Nanobody edits against a Rhizobiales HPt domain-containing protein

Target, from Rhizobiales bacterium UBA3134 (possibly one domain of the protein): MEYSMIELDVLDRNTFGDRQLRDEVLGLFRQQSLELMARLEATTSATDWKISAHKLKGSALGIGAQTVAQLAAQVEQAFFSDNLSSRDAALAPLRRAVEATNREISGLLA

Starting nanobody: DVQLQESGGGLVQAGGSLRLSCAASGSDDIPKLVGWWRQAPGKEREFVARILLGSNIKLADSVKGRFTISIDSAENTLALQMNRLKPEDTAVYYCFAYPFQLYWGQGTQVTVSS

The site is mostly helical. It combines hydrophobic target residues (Leu21, Val25, Leu28), charged ones (Glu24, Lys55) and small ones (Gly58, Ser59, Gly62), with Phe16 and Asp18 in a loop. Numbering runs sequentially along each chain. All structures and outcomes here are computed, and none is measured. Each candidate is compared with the template, the best design so far.

1. Asp29→Gln and Leu33→Phe in CDR1, Leu52→Phe in CDR2 and Tyr98→Arg in CDR3 are strongly disfavored by the calculation. In the template, Asp29 pairs with target Lys55, Leu52 meets target Glu24, and Leu33 and Tyr98 cover target Leu28. The candidate cannot be placed reliably, leaving the cause unresolved.

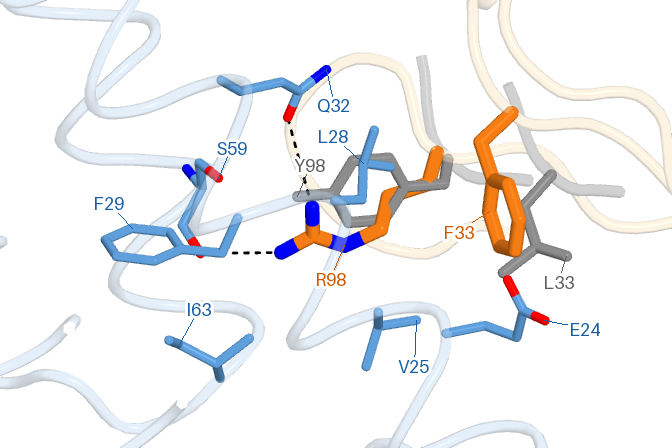
Tyr98→Arg and Leu33→Phe near target Val25, Leu28 and Ser59, with old side chains gray, new ones orange and target residues blue. These views use one predicted model apiece and draw its polar contacts as dashes; the discussion ignores those that don't recur across predictions.

2. Tyr98→His in CDR3 is favored and becomes the template. The smaller ring still lies against target Val25 and Leu28 but gives up the hydrogen bond to Ser59. The binder's Pro99 backbone now bonds to target Gln32, and Phe100 reaches target Gln32 and Leu36, so the benefit may come from the loop settling differently.

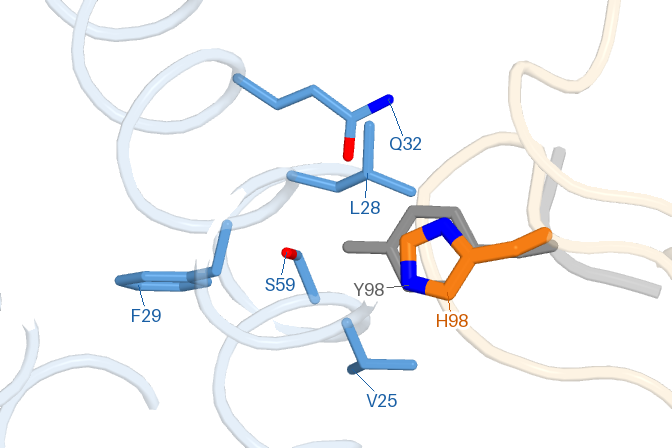
Tyr98→His with target Val25, Leu28 and Ser59.

3. The CDR3 edit Leu102→Met is favored by the calculation and carried forward. Leucine rests only on target Val25, whereas methionine also reaches Asn14, Thr15 and Gly62. Its longer, flexible, unbranched chain probably fits this recess better.

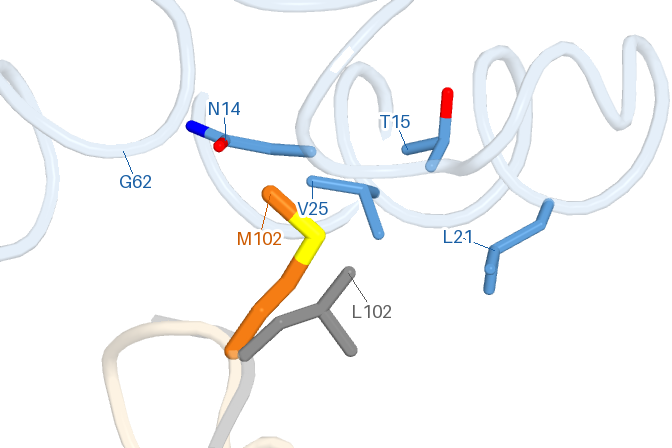
Leu102→Met with target Asn14, Thr15, Val25 and Gly62.

4. Asp29→Asn in CDR1, combined with Arg50→Lys, Leu52→Asp and Leu53→Ile in CDR2, is heavily disfavored. No dependable pose emerges. The edits remove the acid facing target Lys55, shorten the partner of target Glu24 and add a negative charge near that glutamate. Any of these could contribute.

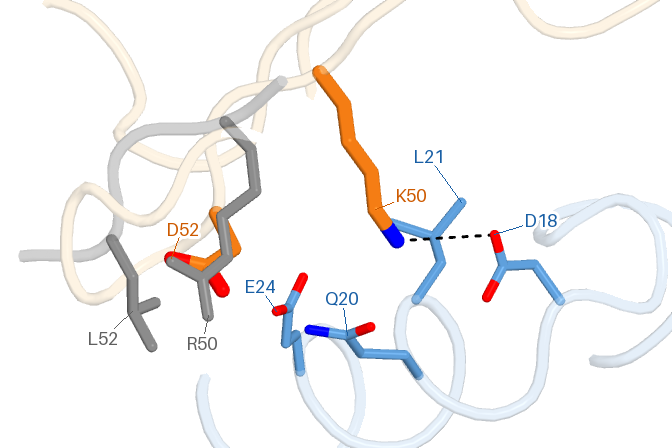
Arg50→Lys and Leu52→Asp near target Gln20, Leu21 and Glu24.

5. His98→Trp, Phe100→Tyr, Gln101→Tyr and Met102→Val, all in CDR3, are strongly disfavored as a set. Trp98 extends to target Ser59 and Gly62 and bonds to Gln32, while the tyrosines largely keep their predecessors' contacts. Val102 only grazes target Asn14, and framework Arg45 approaches the like-charged target Arg13. Losing methionine's reach is a plausible cost, though it is not isolated here.

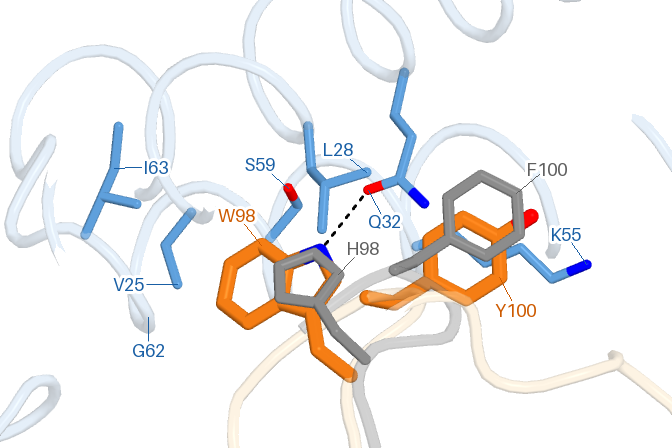
His98→Trp and Phe100→Tyr with target Leu28, Gln32, Lys55 and Ser59.

6. Asp29→Glu in CDR1, with His98→Tyr, Phe100→Tyr and Gln101→Arg in CDR3, is favored and gives the new template. The longer Glu29 forms salt bridges with both Arg39 and Lys55 of the target. Tyr98 regains its bond to target Ser59, Tyr100 stays against target Gln32 and Lys55, and Arg101 lies over target Gly58 and Ser59. In CDR1, Asp28 also pairs with target Lys55, and Lys32 bonds to target Gln32. The gain belongs to the combination and does not show that tyrosine alone beats histidine at 98.

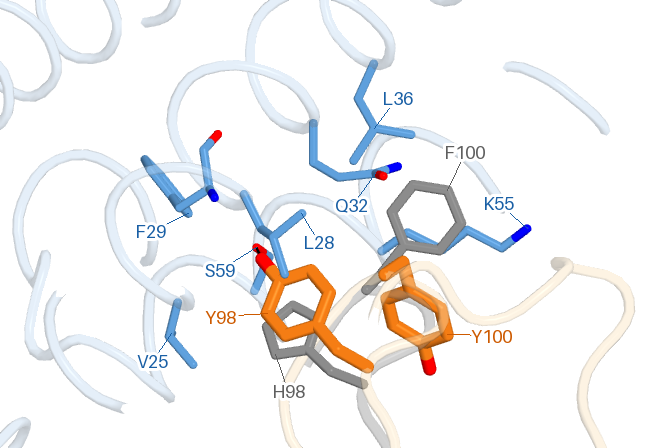
Phe100→Tyr and His98→Tyr with target Val25, Leu28, Gln32, Lys55 and Ser59.

7. Tyr100→Leu in CDR3 is sharply disfavored by the calculation. Leucine still touches target Lys55 but loses Gln32 and the backbone hydrogen bond to Ser59. The binder's Asp28, Lys32 and Tyr98 also lose polar links, suggesting that the ring helps position both CDR1 and CDR3.

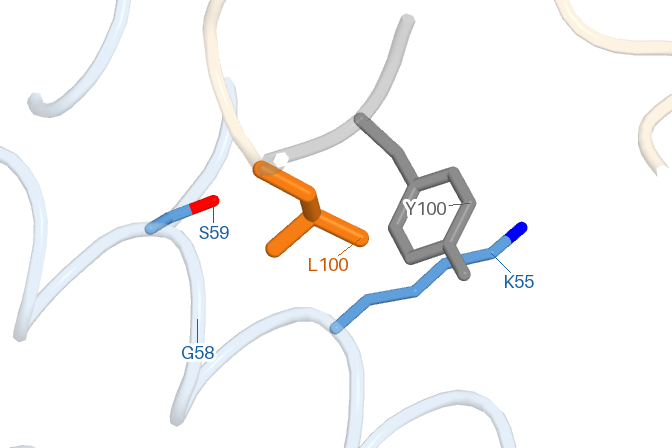
Tyr100→Leu near target Lys55, Gly58 and Ser59, with the old binder overlaid on the new pose.

8. For Tyr98→Val in CDR3, the result is strongly unfavorable. Valine keeps target Leu28 but no longer reaches Val25 or Ser59, and binder Asp28 loses its salt bridge despite new contacts elsewhere in CDR3. Since histidine does well without the Ser59 bond, the missing ring is the likelier problem.

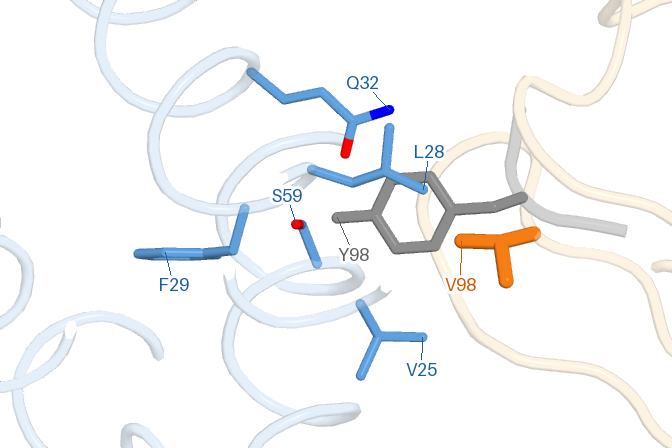
Tyr98→Val with target Val25, Leu28 and Ser59.

9. The CDR3 reversal Met102→Leu is heavily disfavored. Leucine merely brushes target Asn14 and Val25, leaving Thr15 and Gly62, and framework Trp37 loses its hydrogen bond to target Asp18. As in candidate 3, hydrophobicity alone seems insufficient without the right shape.

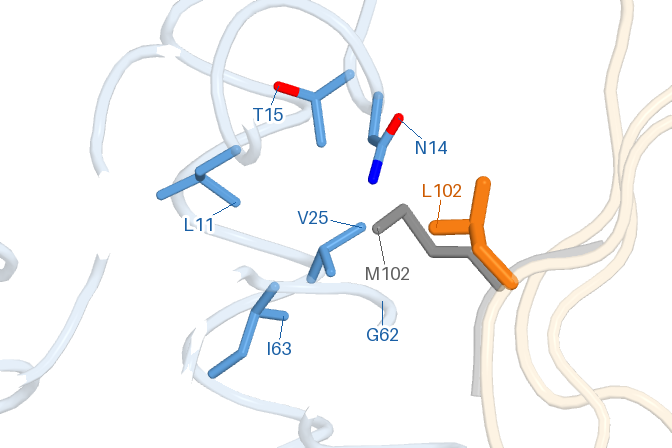
Met102→Leu with target Asn14, Thr15, Val25 and Gly62.

10. Glu29→Ser in CDR1, Leu53→Gly in CDR2, and Phe96→Leu and Tyr100→Phe in CDR3 are together strongly disfavored. Ser29 offers target Lys55 a hydrogen bond in place of the salt bridges, Leu96 leaves target Leu21, and Phe100 leaves target Gln32. Gly53 gives up only a marginal contact. With losses so widespread, no single edit can be blamed.

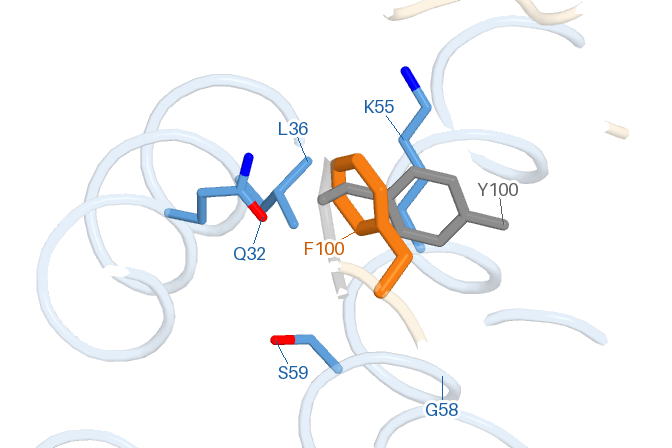
Tyr100→Phe with target Gln32, Lys55 and Ser59.

11. The calculation disfavors Tyr100→Gly in CDR3. The backbone bond to target Ser59 survives, but the ring's contacts with Gln32 and Lys55 vanish, along with several CDR1 contacts. The penalty is milder than for leucine, perhaps because glycine preserves that backbone bond.

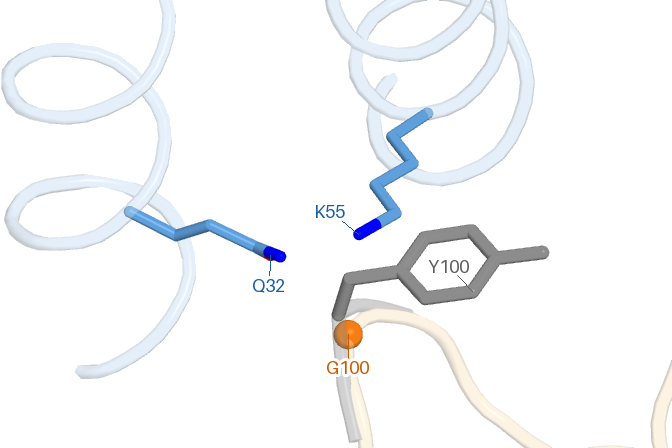
Tyr100→Gly with target Gln32 and Lys55.

12. Met102→Tyr in CDR3 is disfavored by a wide margin. Of methionine's target partners only Val25 remains, and binder Asp28 and Trp37 lose polar contacts. A rigid ring apparently cannot follow methionine's path toward target Asn14, Thr15 and Gly62.

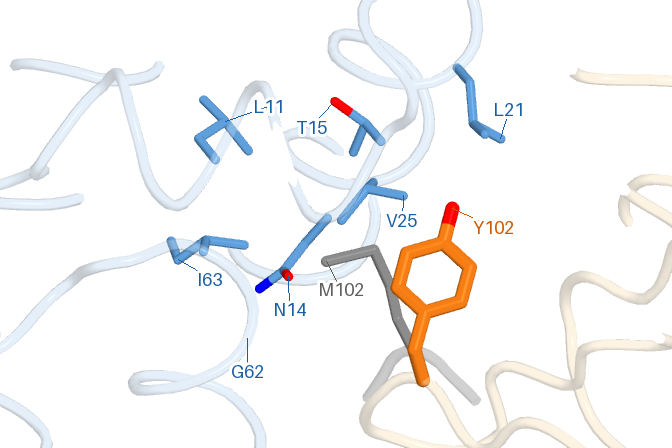
Met102→Tyr with target Asn14, Thr15, Val25 and Gly62.

13. Asp28→Asn and Glu29→Asp in CDR1, plus Tyr98→Val and Tyr100→Phe in CDR3, are strongly disfavored. Neutral Asn28 has no lasting contact, and the shorter Asp29 keeps target Lys55 but misses Arg39. Phe100 retains ring contacts without the bond to target Ser59. Val98 again loses target Val25 and Ser59, and is already costly alone in candidate 8.

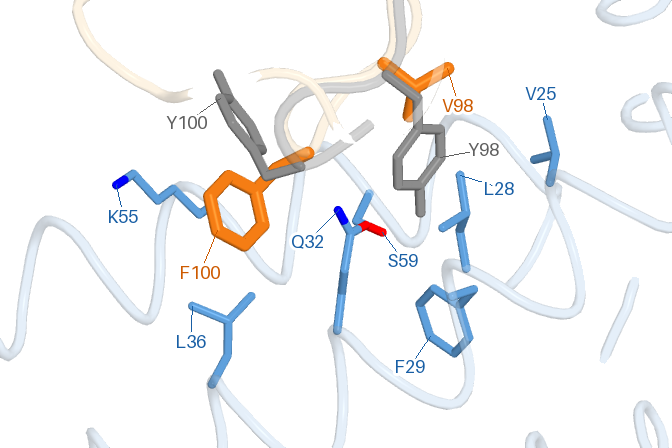
Tyr100→Phe and Tyr98→Val with target Val25, Leu28, Gln32, Lys55 and Ser59.

14. Leu33→Thr in CDR1, Arg50→Phe in CDR2, and Phe96→Tyr and Tyr98→Met in CDR3 are heavily disfavored by the calculation. The binder's placement becomes uncertain, so its new contacts cannot be read. The edits remove the charge paired with target Glu24 and alter the hydrophobic cover over target Leu21, Val25 and Leu28.

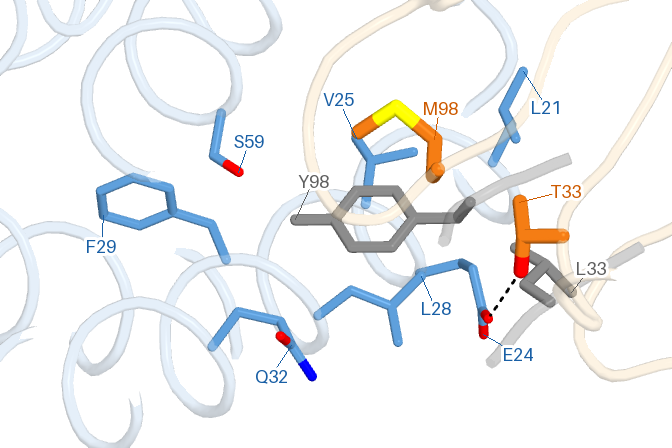
Tyr98→Met and Leu33→Thr near target Leu21, Val25, Leu28 and Ser59.

15. Leu52→Arg in CDR2 is neither favored nor disfavored, and the template stays. Faint contact with target Leu28 gives way to a salt bridge with Glu24, while binder Lys58 stops resting against target Gln20. Binder Arg50 already pairs with that glutamate, so another positive charge may add little.

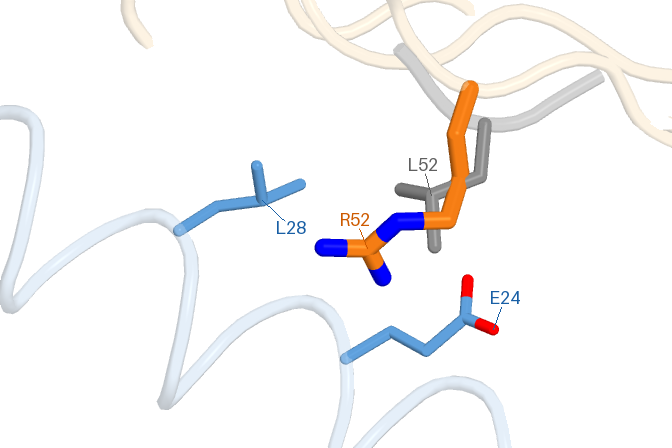
Leu52→Arg with target Glu24 and Leu28.

16. Leu33→Tyr in CDR1 is disfavored. Tyrosine keeps target Leu28, adds Leu21 and hydrogen-bonds to Glu24, while binder Glu29 no longer lies against target Lys55. These contacts do not readily explain the result, and the broader footprint brings no advantage.

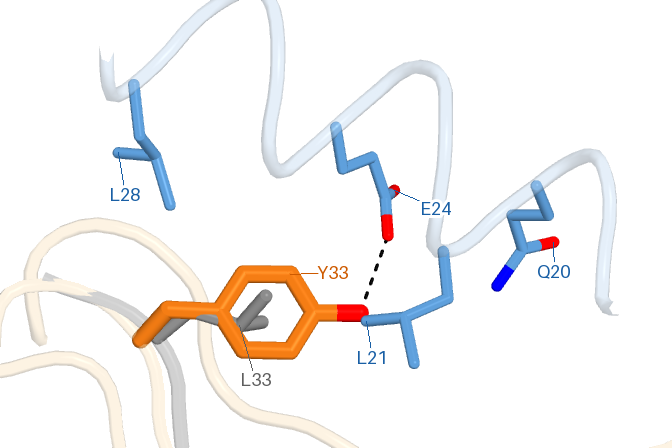
Leu33→Tyr with target Leu21, Glu24 and Leu28.

17. Asp28→Gln in CDR1, with Phe96→Trp, Pro99→Arg and Met102→Gly in CDR3, is strongly disfavored. Trp96 adds target Val25 to Leu21, and the Arg99 backbone bonds to target Gln32. However, Gln28 and Gly102 make no stable contacts, and both CDR1 salt bridges to target Lys55 disappear. Those losses plausibly outweigh the additions.

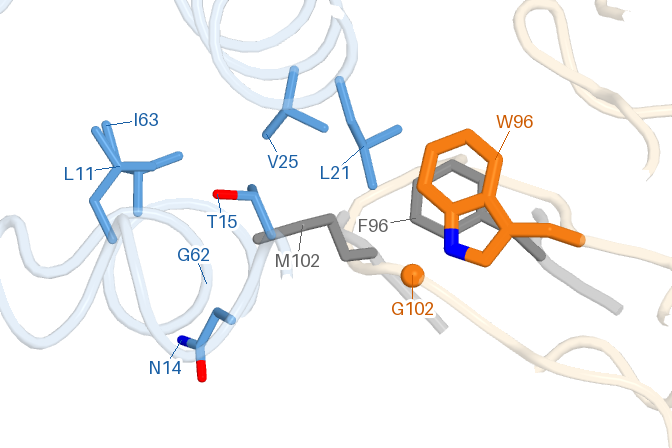
Met102→Gly and Phe96→Trp with target Asn14, Thr15, Leu21, Val25 and Gly62.

The best design is candidate 6, which carries Asp29→Glu, Phe100→Tyr, Gln101→Arg and Leu102→Met relative to the start. It is strongly favored over the starting nanobody, and its interface is predicted with confidence.

Final nanobody: DVQLQESGGGLVQAGGSLRLSCAASGSDEIPKLVGWWRQAPGKEREFVARILLGSNIKLADSVKGRFTISIDSAENTLALQMNRLKPEDTAVYYCFAYPYRMYWGQGTQVTVSS

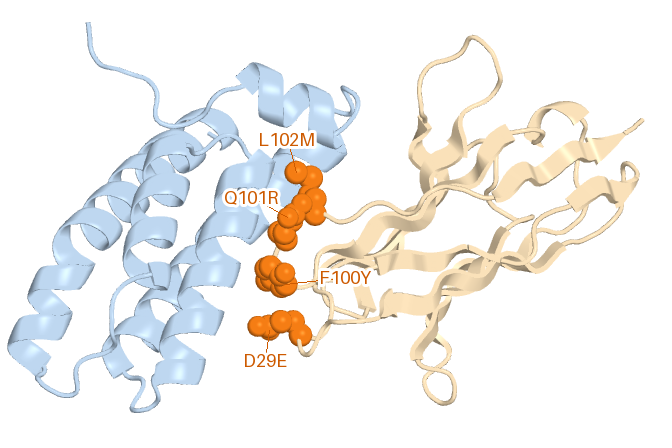
The final complex, with the target pale blue, the binder pale orange and side chains that differ from the start as orange spheres.

For this target, the predictions favor an interface centered on CDR3, with the clearest evidence at three binder positions. Position 102 suits flexible methionine, reaching target Asn14, Thr15, Val25 and Gly62. Position 98 suits a tyrosine or histidine ring over target Val25 and Leu28. Position 100 suits an aromatic ring against target Gln32 and Lys55, with its backbone bonded to Ser59.

Around this core, the favored design presents the acids Asp28 and Glu29 to target Lys55, with Glu29 also reaching Arg39. Binder Arg50 pairs with target Glu24, Phe96 covers target Leu21, and Arg101 lies over target Gly58 and Ser59. These preferences are less certain because the positions change only in groups.

The predictions argue against leucine or tyrosine at 102, valine at 98, leucine or glycine at 100, and tyrosine in place of Leu33. An extra salt bridge from position 52 brings no computed gain, so added contacts appear less valuable than preserving the fit of CDR3 and its neighboring CDR1 charges.